A lysine on one helix of the target, a GCN5-related N-acetyltransferase from Hyphomicrobiales, lay at the centre of the site engaged by the starting antibody Fv. Every structure described here was computed, and every effect on binding was a prediction rather than a measurement.

Target sequence: MTDFQWVEKLAPEQYSEFHEFYSKEWWTSERTLDDVTHMLAHCDLLLFCLDAESRIAGFARVLTDFTFKAMVFDVIVSEKHRGQGLGQALVERILNQEKLKRVKSFELYCPERLVPFYEKLGFVKGTSSLLFNQR

Starting Fv: VH: QVQLVQSGAEVKKPGASVKVSCKAFGYTFTSYVIHWVRQAPGQGLEWVGWINPYFDVTNYAQKFQGRVTMTRDTSISTAYMELSRLRSDDTAVYYCAREPIDKMLLDIWGQGTMVTVSS VL: DIQMTQSPSSVSASVGDRVTIACRASESIEDLLNWYQQRPGKAPQLLIYAASSLQSGVPSRFSGSGSGTDFTLTINSLQPEDFATYYCQQGYSSSWTFGGGTKLEIK

This is the structural model for those sequences.
């Protein structure tokens, strides 16, 4: 299979490349480089997948108390690399992180279309309501 | 060559159980989901459920919940479907088929296993 | 469960004819609709995925179209090997379903 490199941190010179990669999704398209840089500094775990040319191919981020819950956000695979199992690989690596070993529950939000994908990775649809207070 | 090879035909009496095997060749077994689909004589295709061999996670059609168990042995790249409390309307050809993760399709099918349930 | 309705249930046609088979979902499945061909005594084979994409090795006389709830498989210029049963299948929900099948017979 294609050689991918997995890292938990980017060098500062990679932040513009990451922002270009990150902003291509419908839910991320209006997020500025400044806000994305701030976000990266405040996540409990970052996971980046780099291709053979050291370009960003995949990303996910986690917010957690390291004990009861970990929220998985922004599971993103570049369009060039979709259909190669990287979405599963991102999630698998998060679930197997040694520093998340104590976490009782991994949780995420997804569109209805992606529910079957995450069910195949062991997630189950919850019964709680999601309520917003948007600012 | 990528293929799925299933165990041979079975004849069972009502109330018994059957376990069908599906051995994978030519690809990384744990990178694909295995589905089971059955077809009664002269009838259409009916989805039974799936197993993800990597996570050992299953999902069954409601009709089969409580009677079907899907398992796997990753050391021999083999998936299994066991159907219990058999009745005559379980007579069918049982297929395994694989799903590439993220594709939601069945690209390779086993040859089928005829299970006949008769008194 | 999302119900998949195929029509017609059977069709008789001659070599060289154009045949169209319909599949309707009871609710929107976007483009997550696949078509399979099953020759007598054989396992099904994938023809079309994502409503309109041809599987590798499938002849260009096969085409698929549609989205949402209404889908069509078209076979242009039927060949002798095309006389088979065709099934649609939705991959949208957690519980997959197949259409009832359309048997294509030689006239």
């Amino acid at each position: 299979m294609t050689d991918f490199q997995w890292v938990e941190k980017l060098a500062p010179e990679q932040y513009s490349e990451f922002h270009e990669f990150y902003s291509k999704e419908w839910w991320t398209s209006e997020r500025t480089l400044d806000d994305v840089t701030h976000m990266l500094a405040h996540c409990d775990l970052l996971l980046f997948c780099l291709d053979a040319e050291s370009r960003i191919a995949g990303f996910a981020r986690v917010l957690t108390d390291f004990t009861f819950k970990a929220m998985v956000f922004d599971v993103i695979v570049s369009e060039k690399h979709r259909g190669q199992g990287l979405g599963q690989a991102l999630v698998e690596r998060i679930l197997n992180q040694e520093k998340l070993k104590r976490v009782k529950s991994f949780e995420l939000y997804c569109p209805e279309r992606l529910v079957p994908f995450y069910e195949k990775l062991g997630f189950v649809k919850g019964t709680s309501s999601l309520l917003f207070n948007q600012r | 060559q990528v293929q799925l090879v299933q165990s041979g035909a079975e004849v069972k009496k009502p109330g018994a159980s059957v376990k069908v095997s599906c051995k994978a060749f030519g690809y990384t077994f744990t990178s694909y989901v295995i589905h089971w689909v059955r077809q009664a004589p002269g009838q259409g295709l009916e989805w039974v459920g799936w197993i993800n061999p990597y996570f050992d996670v299953t999902n069954y059609a409601q009709k089969f919940q409580g009677r079907v168990t899907m398992t796997r042995d990753t050391s021999i790249s083999t998936a299994y479907m066991e159907l219990s409390r058999l009745r005559s309307d379980d007579t069918a050809v049982y297929y395994c088929a694989r799903e590439p993760i993220d594709k939601m399709l069945l690209d390779i099918w086993g040859q089928g296993t005829m299970v006949t349930v008769s008194s | 469960d999302i119900q998949m309705t195929q029509s017609p249930s059977s069709v008789s046609a001659s070599v060289g004819d154009r045949v169209t088979i319909a599949c309707r979902a009871s609710e929107s499945i976007e483009d997550l609709l696949n078509w399979y061909q099953q020759r007598p005594g054989k396992a099904p084979q994938l023809l079309i995925y994502a409503a309109s994409s041809l599987q590798s090795g499938v002849p260009s006389r096969f085409s698929g179209s549609g989205s949402g709830t209404d889908f069509t498989l078209t076979i242009n210029s039927l060949q002798p090997e095309d006389f088979a049963t065709y099934y649609c299948q939705q991959g949208y929900s957690s519980s997959w379903t197949f259409g009832g099948g359309t048997k294509l017979e030689i006239k």

Binder residues carry the prefix HC (heavy chain) or LC (light chain), and unprefixed residues belong to the target. Numbering is sequential along each chain and follows no antibody scheme. Each mutant was built on, and compared with, the best design so far, termed the template.

In the starting model, the central Lys120 formed a salt bridge with HC Glu99, lay against HC Val33 and HC Trp50, and made a backbone hydrogen bond with HC Asn52. HC Phe55 covered Gln88, Glu92, Leu95 and Leu121, while HC Ile101 and HC Asp102 met Phe117. The light chain reached Arg113 and Glu119.

Swapping in HC p.Asp102Val was predicted to leave the Fv a much weaker binder. The CDR-H3 aspartate had rested against Phe117, but the valine mutant could not be placed reliably on the target, so its contacts were unknown. Proximity to an aromatic ring was apparently not enough to make this position suit a small, branched hydrophobe. The starting design remained the template.

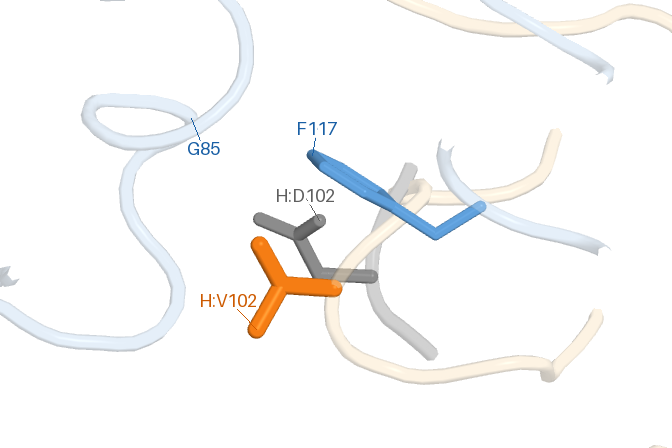
HC p.Asp102Val, with the old side chain in gray, the new one in orange, and target residues Gly85 and Phe117 in blue. Here and below, any dashes link polar atoms that lie close in one sampled model; the text follows the consensus of the predictions, so the two can differ.

When HC p.Val57Gln was applied, predicted binding went down sharply. The CDR-H2 valine had lain against Gly122, and this mutant also gave no dependable bound arrangement. Glycine lets a compact side chain approach the backbone closely, and the longer, polar glutamine may have fitted that space poorly. The swap was discarded.

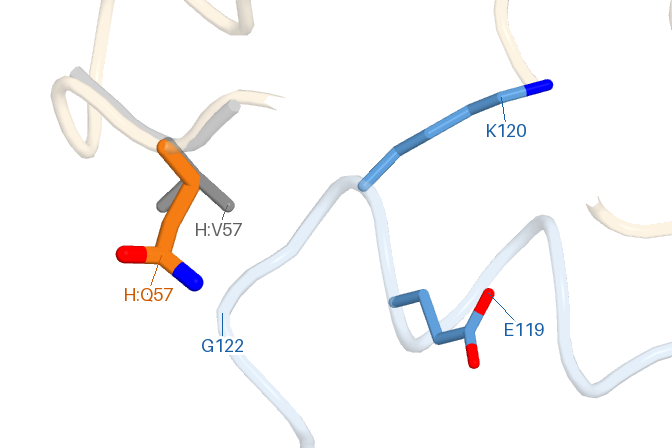
HC p.Val57Gln with target residues Glu119, Lys120 and Gly122.

For LC p.Trp96Tyr, the computed binding outlook was positive. The CDR-L3 tryptophan had only grazed Lys120, whereas tyrosine formed a hydrogen bond with it. A phenolic hydroxyl can accept a hydrogen bond from a lysine ammonium group, as the indole nitrogen cannot, which plausibly explained the gain. Elsewhere, HC Asn52 acquired a hydrogen bond to Gln88 and LC Ser94 settled against Pro116. This mutant became the template.

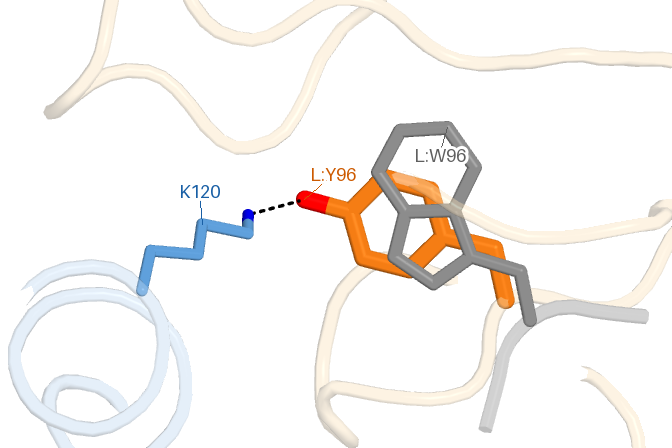
LC p.Trp96Tyr with target residue Lys120.

With HC p.Leu105Phe, the Fv was expected to grip the target about as well as before. Neither leucine nor phenylalanine made a persistent target contact from this CDR-H3 position, so the larger ring had no evident way to contribute. The template was unchanged.

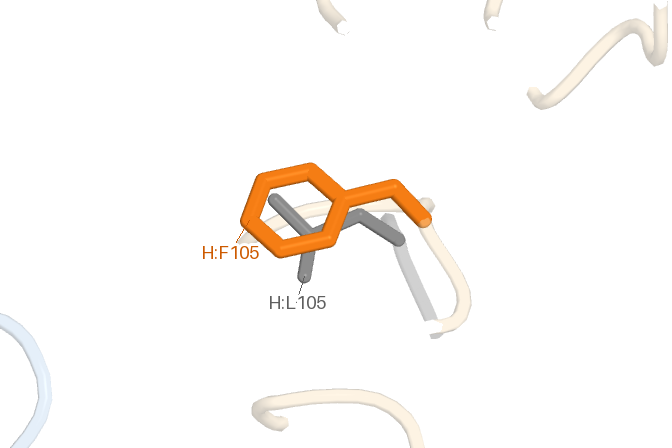
HC p.Leu105Phe, with no target residue near enough to be drawn.

According to the model, HC p.Thr58Pro likely diminished binding greatly. Neither residue engaged the target steadily, but neighbours in CDR-H2 were affected. HC Asn52 lost its hydrogen bond to Gln88 while gaining contact with Lys120, HC Tyr54 lost a hydrogen bond to Glu92, and HC Phe55 left Gln88. Proline restricts the backbone and lacks an amide hydrogen, so it probably distorted the loop carrying these residues. It was not kept.

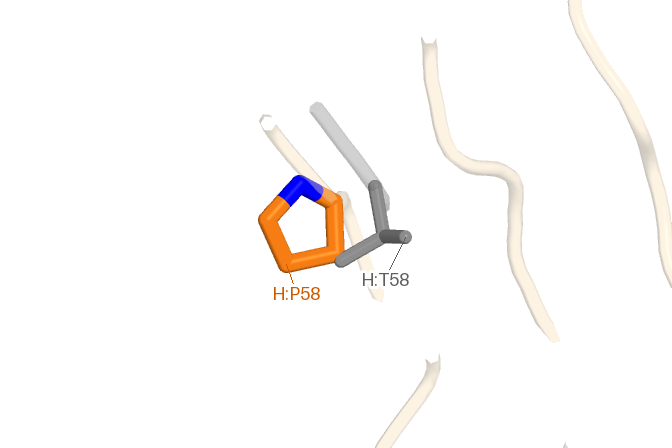
HC p.Thr58Pro, with no target residue within drawing range.

Swapping in LC p.Gly91Ser was predicted to make the Fv a much stronger binder. Local contacts did not explain this, since glycine and serine alike only skimmed Pro116 from CDR-L3. The changes appeared in the heavy chain, where HC Tyr32 gained a hydrogen bond to the Gly83 backbone and contact with Gln84, and HC Pro100 met Gly83. Meanwhile, HC Trp50 left Glu119, HC Ile101 left Gln88, and HC Tyr54 lost its hydrogen bond to Glu92. Serine may have stiffened CDR-L3 and reseated the Fv toward the target's Gly83 loop. The mutant became the template.

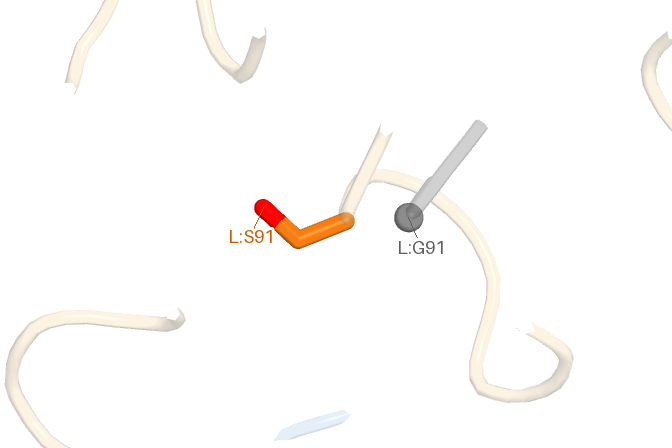
LC p.Gly91Ser, with no target residue close enough to appear.

When HC p.Val33Ala/p.Lys103Leu was applied, predicted binding went up. In CDR-H1, alanine kept only a marginal contact with Lys120, against which valine had packed. In CDR-H3, lysine had touched Arg82 and Gly83, whereas leucine touched Gly83 alone. HC Asn52 gained packing against Lys120, and HC Asp102 against Phe117. Removing a positive charge beside Arg82 may have relieved repulsion, and the smaller alanine may have eased crowding around Lys120, but neither swap was tested alone. Both were carried forward.

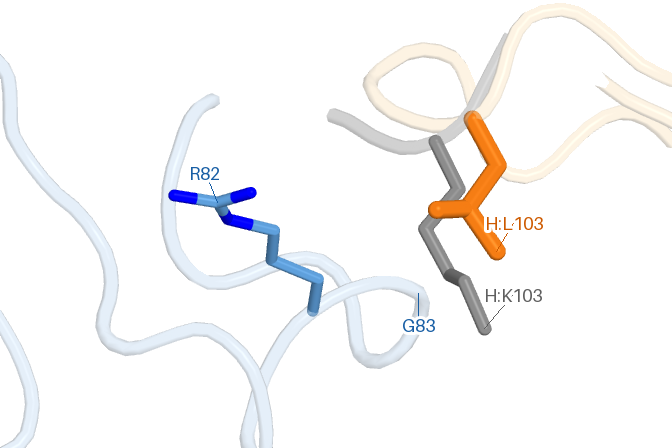
HC p.Lys103Leu with target residues Arg82 and Gly83.

For HC p.Tyr54Gly/p.Ile101Trp, the computed binding outlook was strongly negative. The CDR-H2 tyrosine had lain against Glu92 and hydrogen-bonded to Asn96, and glycine preserved neither interaction. In CDR-H3, tryptophan retained the isoleucine's contacts with Phe117, Lys120 and Leu121 and added Gln88. Although HC Ala33 closed on Lys120, HC Asn52 and HC Phe55 both lost Gln88, and HC Asp102 lost Phe117. The missing tyrosine, crowding by the indole, or both could have been responsible. Neither swap was retained.

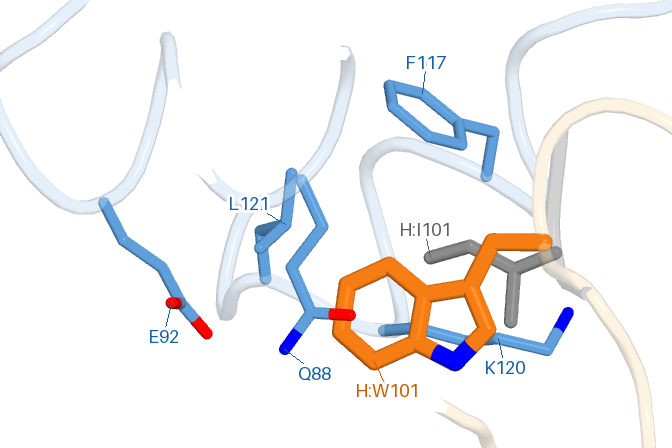
HC p.Ile101Trp with target residues Gln88, Glu92, Phe117, Lys120 and Leu121.

With HC p.Thr28Ser, the modelled grip on the target stayed about the same. Both residues made only glancing contact with Met1 from CDR-H1, suggesting that the threonine methyl group mattered little at this edge of the interface. The template kept threonine.

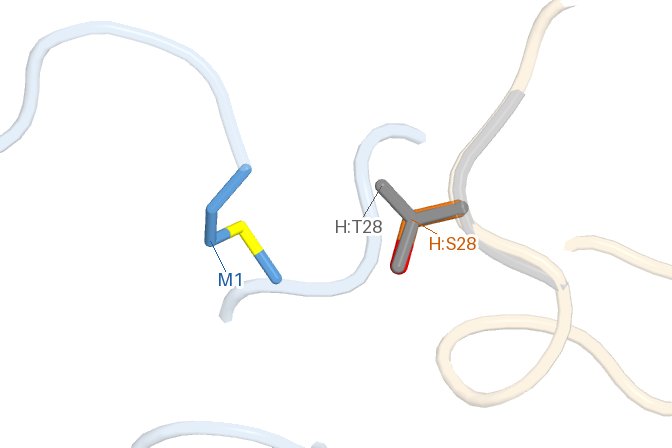
HC p.Thr28Ser with target residue Met1.

According to the model, LC p.Tyr92Arg likely had no appreciable effect on binding. The CDR-L3 tyrosine had spanned Glu112 and Arg113, while arginine touched only Glu112 and formed a salt bridge with it. HC Met104 gained contact with Phe117, but LC Glu30 ceased to pack against Arg113. Exposed salt bridges often yield little once desolvation is paid for, and the lost packing may have offset any benefit. The swap was not adopted.

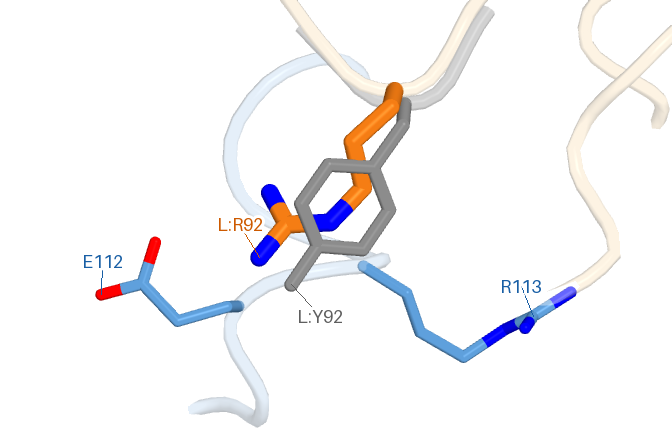
LC p.Tyr92Arg with target residues Glu112 and Arg113.

Swapping in HC p.Pro100Gln was predicted to leave the Fv a weaker binder. Glutamine met Gly83 as proline had, yet HC Tyr32 lost its hydrogen bond to that residue's backbone, HC Asp102 left Phe117, and LC Ser94 left Pro116. The proline ring probably held CDR-H3 in a shape that supported the surrounding contacts. It stayed in the template.

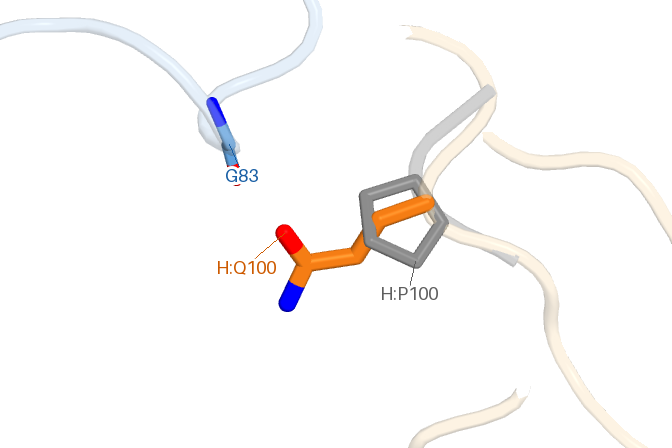
HC p.Pro100Gln with target residue Gly83.

When HC p.Phe55Leu/p.Ile101Leu was applied, predicted binding fell steeply. The CDR-H2 phenylalanine had covered Gln88, Glu92, Leu95 and Leu121, of which leucine reached only Leu121. The CDR-H3 leucine kept Phe117 and Lys120 but exchanged Leu121 for Gln88. HC Trp50 gained Glu119 and HC Val57 gained Gly122, whereas HC Tyr32 lost its bond to Gly83, and HC Asn52 lost its bond to Gln88 and its packing against Lys120. A broad ring may have been needed to bridge the two target helices, although the effects of the swaps could not be separated. Both were discarded.

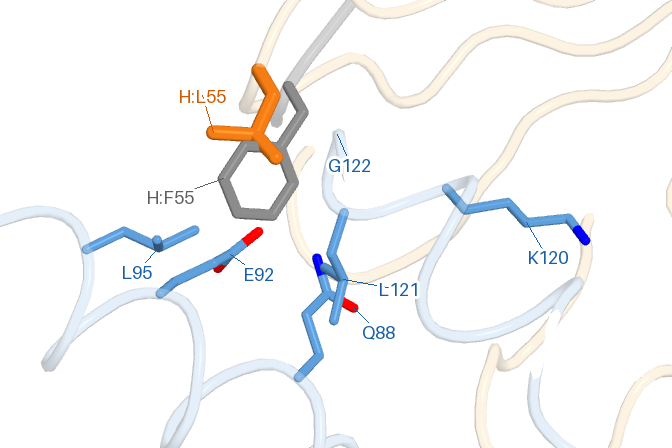
HC p.Phe55Leu with target residues Gln88, Glu92, Leu95, Lys120, Leu121 and Gly122.

For HC p.Thr30Leu, the computed binding outlook was neutral. This CDR-H1 position hydrogen-bonded to Gln88 through its own backbone both before and after the swap, which probably explained its tolerance of a different side chain. New packing of HC Ala33 against Lys120 and a hydrogen bond from HC Tyr54 to Glu92 brought no clear advantage. The template was retained.

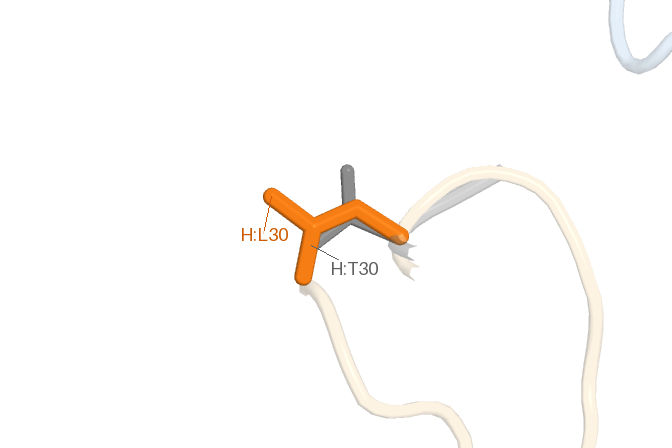
HC p.Thr30Leu, with no target residue near enough to be shown.

With HC p.Ile101Leu/LC p.Leu32Tyr, the Fv was expected to grip the target far less well. The CDR-H3 leucine again kept Phe117 and Lys120 while trading Leu121 for Gln88. In CDR-L1, tyrosine lay against Arg113 as leucine had, but LC Glu30 lost both its packing and its salt bridge with that arginine. HC Met104 gained contact with Phe117 as HC Asp102 lost it. Altered branching at HC position 101, displacement of LC Glu30 by the tyrosine, or both may have caused the decline. Neither swap was kept.

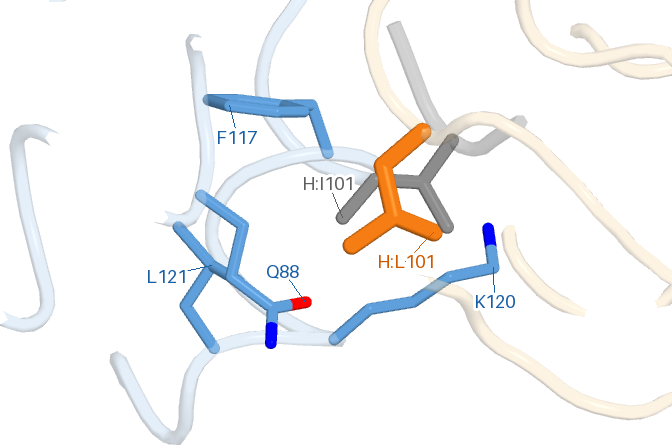
HC p.Ile101Leu with target residues Gln88, Phe117, Lys120 and Leu121.

According to the model, HC p.Asp102Leu likely diminished binding. In this template, the CDR-H3 aspartate touched Phe117 and hydrogen-bonded to the Gly83 backbone. Leucine kept Phe117 and reached Val77 and Arg82, but gave up the hydrogen bond. Together with the earlier valine mutant, this suggested that hydrophobic surface could not replace the polar group here. Aspartate was retained.

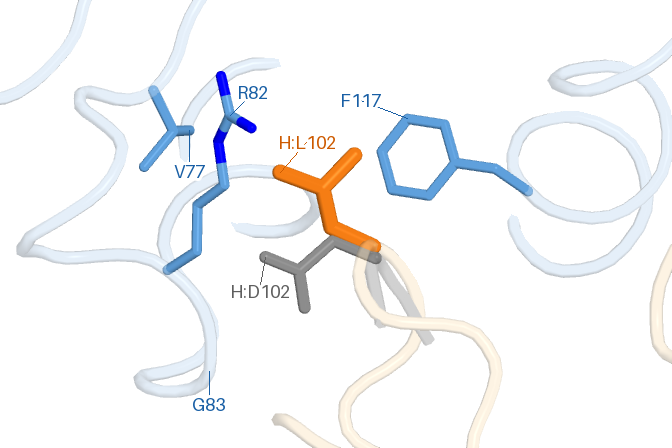
HC p.Asp102Leu with target residues Val77, Arg82, Gly83 and Phe117.

The best design overall carried HC p.Val33Ala/p.Lys103Leu and LC p.Gly91Ser/p.Trp96Tyr. It was predicted to bind far better than the starting Fv, and its interface was modelled with confidence.

Final Fv: VH: QVQLVQSGAEVKKPGASVKVSCKAFGYTFTSYAIHWVRQAPGQGLEWVGWINPYFDVTNYAQKFQGRVTMTRDTSISTAYMELSRLRSDDTAVYYCAREPIDLMLLDIWGQGTMVTVSS VL: DIQMTQSPSSVSASVGDRVTIACRASESIEDLLNWYQQRPGKAPQLLIYAASSLQSGVPSRFSGSGSGTDFTLTINSLQPEDFATYYCQQSYSSSYTFGGGTKLEIK

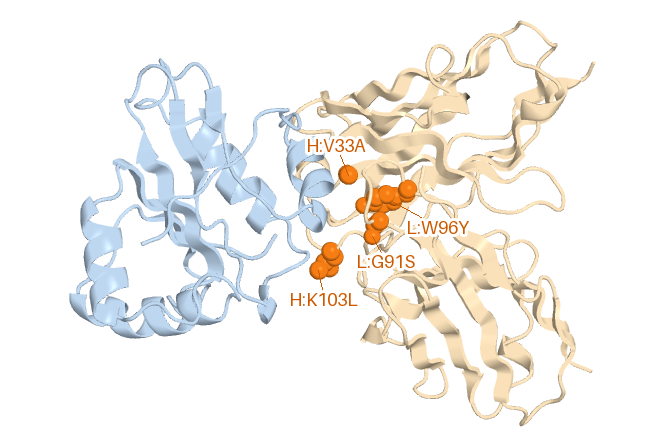
The whole final complex, with the target in pale blue, the binder in pale orange, and side chains that differ from the start as orange spheres.

Taken together, the predictions favored a binder that surrounded Lys120 with a carboxylate (HC Glu99), an aromatic face (HC Trp50) and hydrogen-bonding partners (HC Asn52 and LC Tyr96). On the adjoining helical surface, they favored aromatic residues at HC 54 and HC 55 and isoleucine at HC 101, although these were varied only in double mutants. The Gly83 backbone was best served by the polar groups of HC Tyr32 and HC Asp102, with a rigid HC Pro100 alongside, while the acidic LC Glu30 and LC Asp31 paired with Arg113. Serine was preferred to glycine at LC 91, apparently for indirect reasons, and HC Ala33 and HC Leu103 were favored as a pair. The changes to avoid, by these predictions, were aliphatic residues at HC 102, glutamine at HC 57 or HC 100, proline at HC 58, and combinations that replaced HC Ile101 while trimming a CDR-H2 aromatic or enlarging LC Leu32.